The starting design was an antibody Fv set against the strands and an adjoining loop of a DUF304 domain-containing protein from Tsukamurella.

Target: MSDLSWPAARIVGRTAIRGYLELGDSHLRFRPAGLAAKMQGAPFAVQLRHLAGAGVVETTGLLRRGKHRLCVTLGDASEQVFDVSRPDEVAAAIRERIPGGAA

Starting design: VH: EVQLQQSGAELVRPGALVKLSCKASGFSIKNYAMHWVKQRPEQGLELIGWILLRIRLKIYDPKFQDKASITADTSSNTAYLQLSSLTSEDTAVYYCARNEKRALAYWGQGTTLTVSS VL: DIKMTQSPSSMSASLGESVTITCKASRDIDNYVSWYQQKPWKSPKTLIYYASNLMDGVPSRFSGSGSGQDYSLTISSLESDDTATYYCLQQYDPYMTFGSGTKLELK

A model of the two together, with the target as the first chain:
Amino acid sequence: MSDLSWPAARIVGRTAIRGYLELGDSHLRFRPAGLAAKMQGAPFAVQLRHLAGAGVVETTGLLRRGKHRLCVTLGDASEQVFDVSRPDEVAAAIRERIPGGAA
Amino acid sequence: EVQLQQSGAELVRPGALVKLSCKASGFSIKNYAMHWVKQRPEQGLELIGWILLRIRLKIYDPKFQDKASITADTSSNTAYLQLSSLTSEDTAVYYCARNEKRALAYWGQGTTLTVSS
Amino acid sequence: DIKMTQSPSSMSASLGESVTITCKASRDIDNYVSWYQQKPWKSPKTLIYYASNLMDGVPSRFSGSGSGQDYSLTISSLESDDTATYYCLQQYDPYMTFGSGTKLELK
């Protein structure tokens, strides 16, 4: 399988950290872009077998419908949230690679 | 104050179907993973499965794939466990639990199900 | 399917002693372990999350440790209130697996 990569912002609290979301054969990774983003933190890697699922969540926007963001749920039910283009397509790509199937 | 209030004890016959409930207060069940756990007398704890409505995720342990159906209703803030084709092996206490961070942090009081001829 | 091998299955100890309960996972679970206390006729109570973090309101005589496949719960300065069954739980994968339990009785 080919590795996939998308420009993304990882949402940590109220902070959005720009970088790249990378999907390989065994891991999902977030790599912050730029020196300031890396110094502010938030790289991560998780094995795909640790994932329970992926989907799209909506957040509240000020004058419009809220943003649609990618939500990745881990085996312990914790969540990782990202701004990406076409979050539904990214969620589907992630679900396809989770061992043993996913929702 | 987070609370999980489970439905009362059930006495049912083999082959029947039962639906147990777990009403949540102090939070919205849409936003937290809700788990069902089985405990037979003098036996340990077994996960049945869990639901996270926020992303329409349901997870079942393979042992329970054909036995259990987990649903939830946001309007009543209630999670449900349906068990079908009941046998004596289903006689147990059933708990609902809410995950928080990295643990099953909140537990209901349990519902005793007795399957008797 | 991650198997959690918990030992011992039961134990007796005296007030004031320290005891250690272990869980061995069938693979590296990266500290995704929690520990629970269950008294007769009651729901489980969470003691430890993420291998070593004490849940709020839990006495500091309870502690968790370990890494990789090997995890432990230690109860120091045992009190009569500690009579219970203890369980570990892995949450590394979504199918979560409990250990078989350790019944602790005080002499």

All structures and binding outcomes here are predictions, with no affinity measurements behind them. Numbering is sequential along each chain; binder residues carry VH or VL, and unprefixed residues are the target's.

CDR-H2 lay across the strands, covering A52, C71 and T73 and reaching E79. Both CDR3 loops gathered around loop residue D76, while the light chain also met Q47, R49 and H50. This design was the first reference, the best so far on which substitutions were made.

## Design 1: VH N99F, VL Y32H

VH N99 had hydrogen-bonded to the D76 backbone and touched A77; VL Y32 had hydrogen-bonded to H50 and rested against D76. The variant was predicted to bind far less tightly than the reference. No reliable pose emerged. Phenylalanine cannot make asparagine's hydrogen bond, but either substitution could have been responsible.

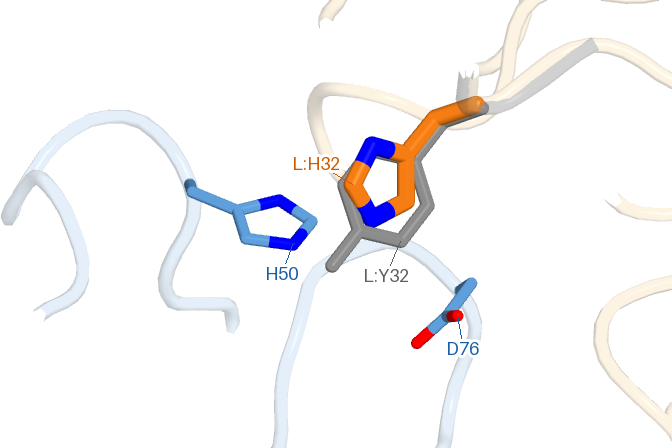
VL Y32H overlaid on the earlier pose near H50 and D76, with the old side chain gray, the new one orange and target residues blue. These views use one predicted model apiece and draw its polar contacts as dashes; the text goes by what most predictions agree on, which may be fewer bonds.

## Design 2: VH L52F, VH L57M

Both leucines had touched T73, and VH L57 also met A52 and A103. With these substitutions, the modelled complex weakened greatly. Its arrangement was uncertain, so crowding against the strands is only a possible explanation.

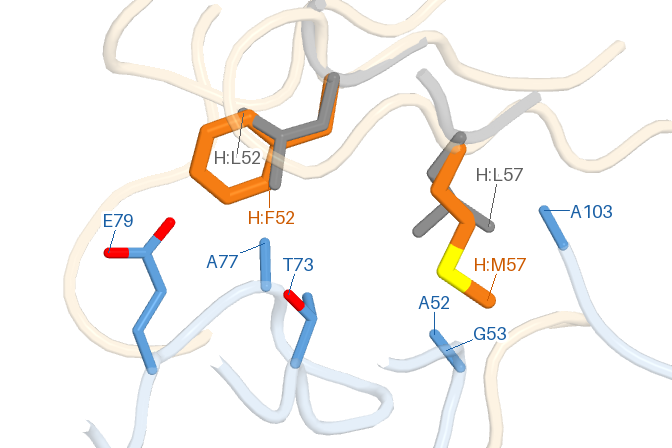
VH L52F and VH L57M overlaid on the earlier pose near A52, T73, E79 and A103.

## Design 3: VH R54E

VH R54 had lain against V57 and formed a salt bridge with E79. The computed verdict was strongly detrimental. The binder could not be placed with confidence, probably because the charge reversal turned attraction to E79 into repulsion.

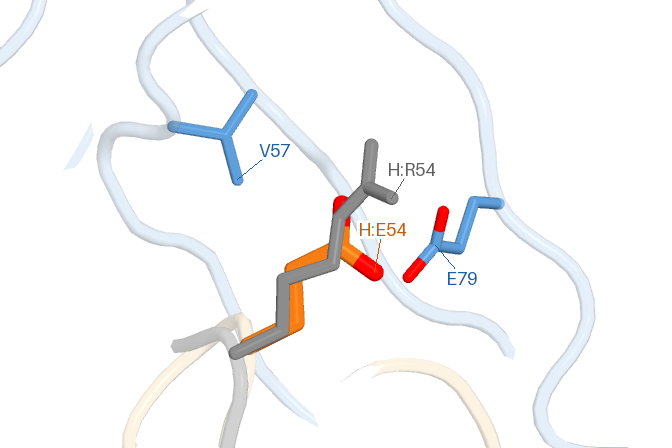
VH R54E overlaid on the earlier pose beside V57 and E79.

## Design 4: VH L52H, VL Q91T

VH L52 had touched T73, while VL Q91 had leaned on D76, their backbones hydrogen-bonded. The predicted binding outlook was strongly negative. No dependable pose was available to explain it. A rigid ring or a branched threonine might have fitted poorly, but their effects were not separated.

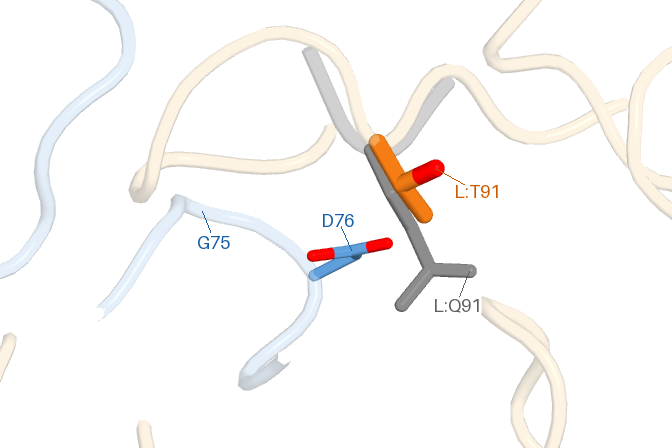
VL Q91T beside G75 and D76.

## Design 5: VH L52K, VL Y92N

VH L52 had contacted T73; VL Y92 had covered R49 and H50, hydrogen-bonding to Q47 and the H50 backbone. The variant was expected to bind more tightly and became the reference.

VH K52 formed a salt bridge with E79 and a hydrogen bond to the A77 backbone, and VH R54 now also packed against E79. VL N92 hydrogen-bonded to R49 and H50. A flexible polar residue may have suited the E79 neighborhood better than leucine, although this pair alone could not assign credit.

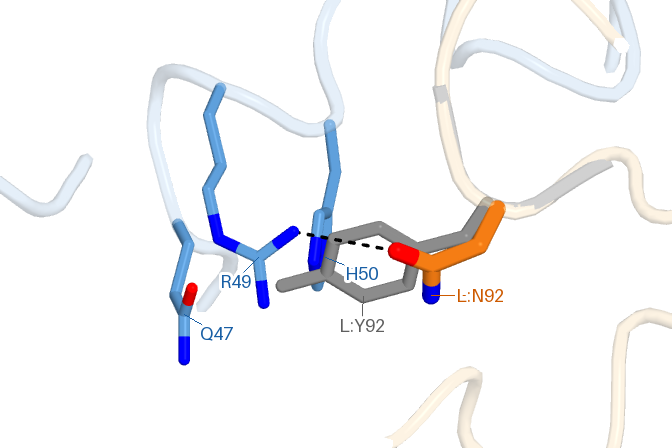
VL Y92N beside Q47, R49 and H50.

## Design 6: VL I29V, VL N92Y

VL I29 had made no lasting target contact, and VL N92 had bonded to R49 and H50. With both substituted, the predicted complex held about as before, and the reference stood. Tyrosine recovered its original contacts, while valine stayed off the target. This suggested that the preceding gain came mainly from VH L52K.

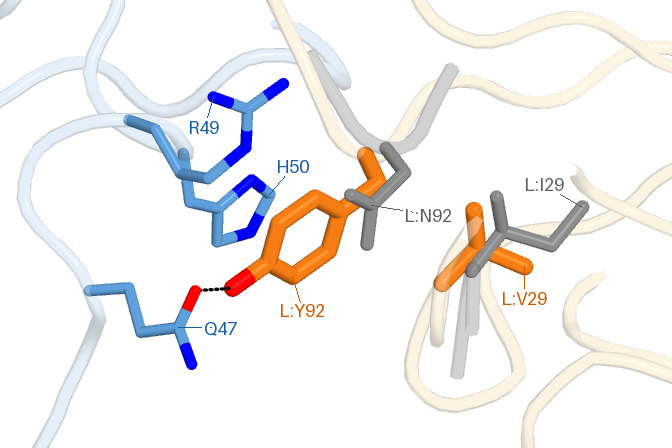
VL I29V and VL N92Y, with Q47, R49 and H50.

## Design 7: VH A33I, VL P94W

VH A33 had grazed A77, and VL P94 had sat against A52 and G75. The prediction judged this pair severely detrimental. No convincing pose remained. Both substitutions added bulk where room may have been scarce, and losing proline could also have reshaped CDR-L3.

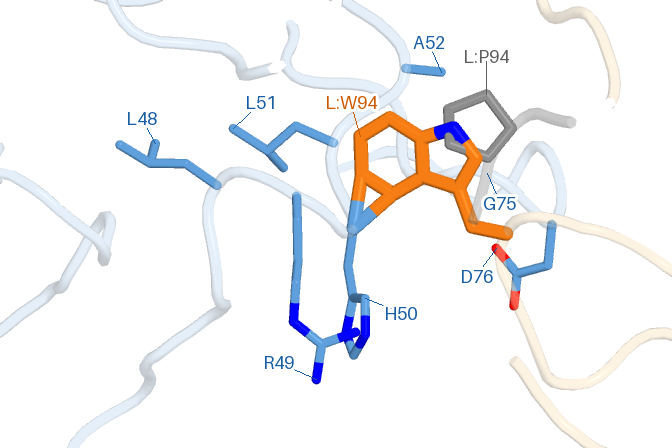
VL P94W near L51, A52, G75 and D76.

## Design 8: VL R27H, VL Y95L

VL R27 had touched R49 despite their like charges; VL Y95 had no persistent target partner. The computed outlook was neutral, and neither substitution was kept. Neither new residue engaged the target steadily, and VH I59 lost contact with A52. Relief from repulsion may have offset the lost packing.

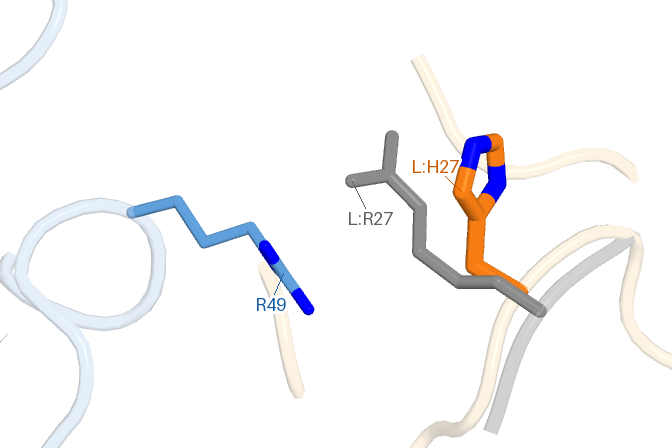
VL R27H near R49.

## Design 9: VH I55F, VL N92Y

VH I55 had nestled against A54, G55 and C71, while VL N92 had bonded to R49 and H50. The variant was predicted to bind less tightly than the reference.

Phenylalanine additionally reached G53, V57 and T73, but VH L57 lost A103. Tyrosine made the same contacts as in the neutral design 6, so the phenylalanine was the likelier cause. Its ring may have been too bulky for this surface, despite touching more of it.

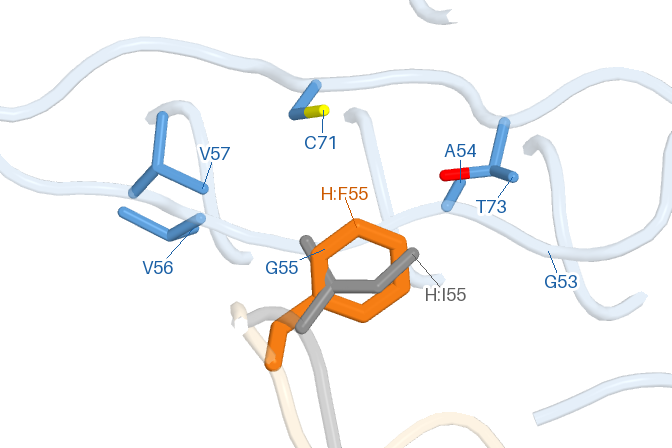
VH I55F against G53, A54, G55, V57, C71 and T73.

## Design 10: VH R102S, VL N92Y

VH R102 had formed a salt bridge with D76, and VL N92 had bonded to R49 and H50. Owing to this pair, the modelled complex strengthened, and both entered the reference.

VH S102 hydrogen-bonded to D76 and packed against it, while VL Y92 regained its starting contacts. Since tyrosine had brought no evident gain before, serine was the likelier contributor. A compact hydroxyl may have fitted beside D76 better than a long, charged side chain.

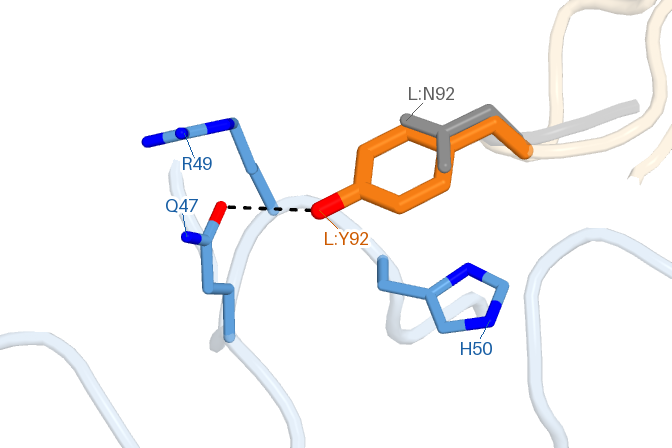
VL N92Y beside Q47, R49 and H50.

## Design 11: VL M96Q

VL M96 had only brushed G75. The computed verdict was beneficial, making this design the reference. Glutamine hydrogen-bonded to the G75 backbone, and VL D93 gained a salt bridge with R49. The amide probably helped by satisfying a backbone group that methionine could not.

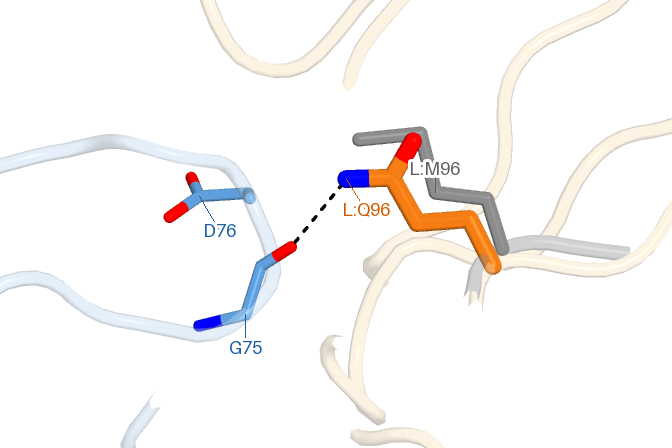
VL M96Q beside G75 and D76.

## Design 12: VH S102H

VH S102 had both hydrogen-bonded to D76 and packed against it. The predicted binding outlook was negative, so serine stayed. Histidine kept a hydrogen bond but lost the packing, again suggesting that a small side chain fitted best.

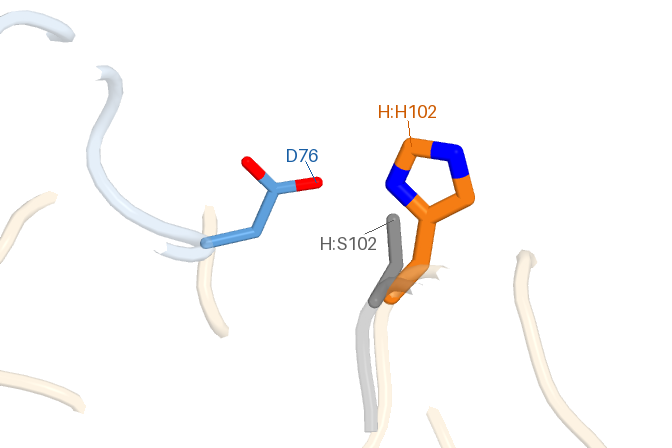
VH S102H beside D76.

## Design 13: VH I59T, VL D93T

VH I59 had touched A52, and VL D93 had paired with R49. The variant was expected to bind about as well as the reference and was not adopted. VH T59 lost steady contact, and VL T93 only skimmed R49 and G75. Both original interactions appeared dispensable.

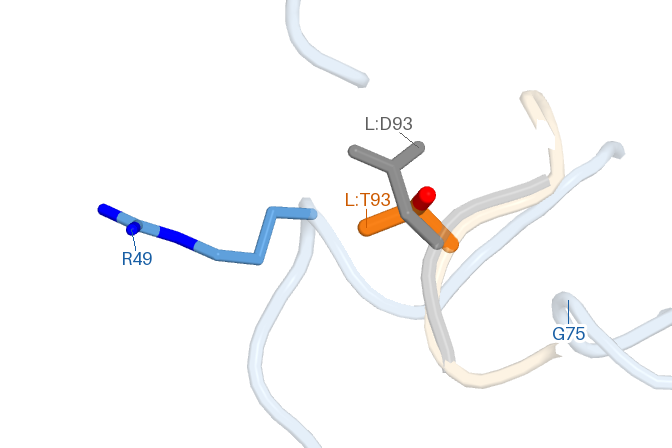
VL D93T near R49 and G75.

## Design 14: VL D93I

VL D93, the salt-bridge partner of R49, was now substituted alone. The modelled complex held as before, leaving the reference unchanged. Isoleucine made only glancing contact with R49 and G75. The salt bridge may have barely repaid the cost of drawing its charges out of water.

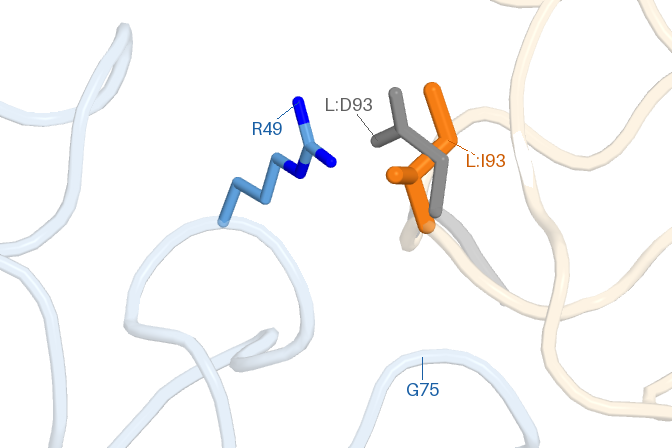
VL D93I near R49 and G75.

## Design 15: VH K52S

VH K52 had paired with E79 and hydrogen-bonded to the A77 backbone. The prediction found the substitution inconsequential, and lysine was retained. Serine scarcely reached E79, while VH I55 gained contact with G53. The advantage in design 5 may therefore have owed more to replacing leucine with a polar, non-aromatic residue than to lysine's bonds.

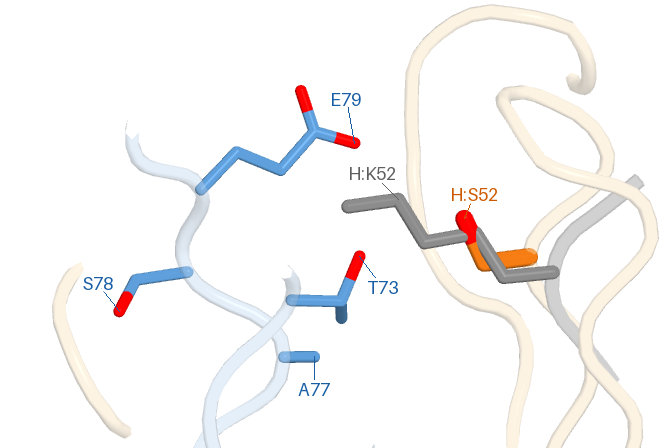
VH K52S near T73, A77, S78 and E79.

## Design 16: VH N99L, VL Y32E

VH N99 had bonded to the D76 backbone and touched A77; VL Y32 had rested on H50 and D76. The computed outlook was strongly negative.

Leucine still met A77 but lost the hydrogen bond, and glutamate put a negative charge beside D76. VH I55 also lost A54, while VL Y92 lost its packing and VL D93 its salt bridge with R49. The missing hydrogen bond and the repulsion could each have unsettled the interface.

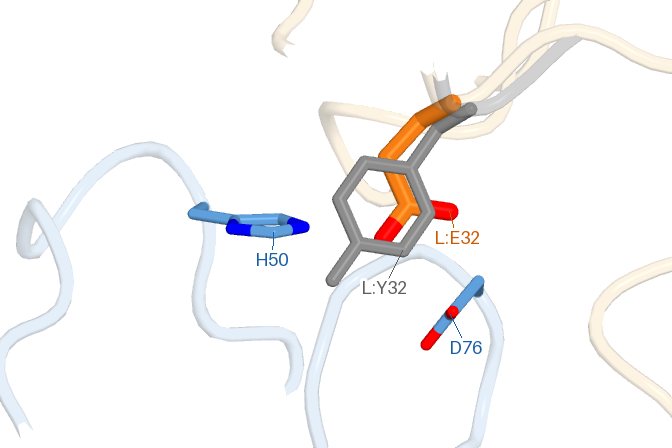
VL Y32E beside H50 and D76.

## The best design and what the target favored

Design 11 was best overall, carrying VH L52K, VH R102S and VL M96Q. It was predicted to bind far better than the start, with a confidently modelled interface.

Final design: VH: EVQLQQSGAELVRPGALVKLSCKASGFSIKNYAMHWVKQRPEQGLELIGWIKLRIRLKIYDPKFQDKASITADTSSNTAYLQLSSLTSEDTAVYYCARNEKSALAYWGQGTTLTVSS VL: DIKMTQSPSSMSASLGESVTITCKASRDIDNYVSWYQQKPWKSPKTLIYYASNLMDGVPSRFSGSGSGQDYSLTISSLESDDTATYYCLQQYDPYQTFGSGTKLELK

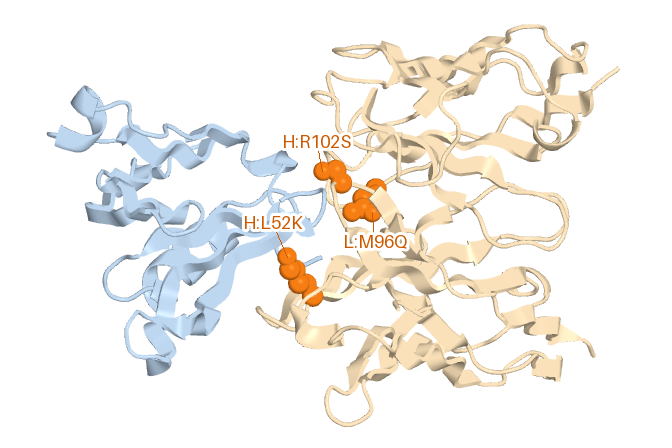
The final complex, with the target pale blue, the binder pale orange and side chains that differ from the start as orange spheres.

Around G75 and D76, the predictions favored uncharged hydrogen-bonding partners: small VH S102, the amide of VL Q96 and probably VH N99, flanked by VL Y32, VL Q91 and VL P94. Near E79 they favored positive VH R54, with lysine or serine at VH 52. Hydrophobic VH I55, VH L57 and the never-varied VH W50 covered the strands. Positions facing R49 were more forgiving: VL 92 accepted tyrosine or asparagine, and VL 27 and VL 93 needed no charge.

The predictions disfavored glutamate at VH 54 and histidine at VH 102. Paired substitutions also argued, less conclusively, against an acid beside D76, hydrophobic residues at VH 99, and added bulk against the strands or at VL 94.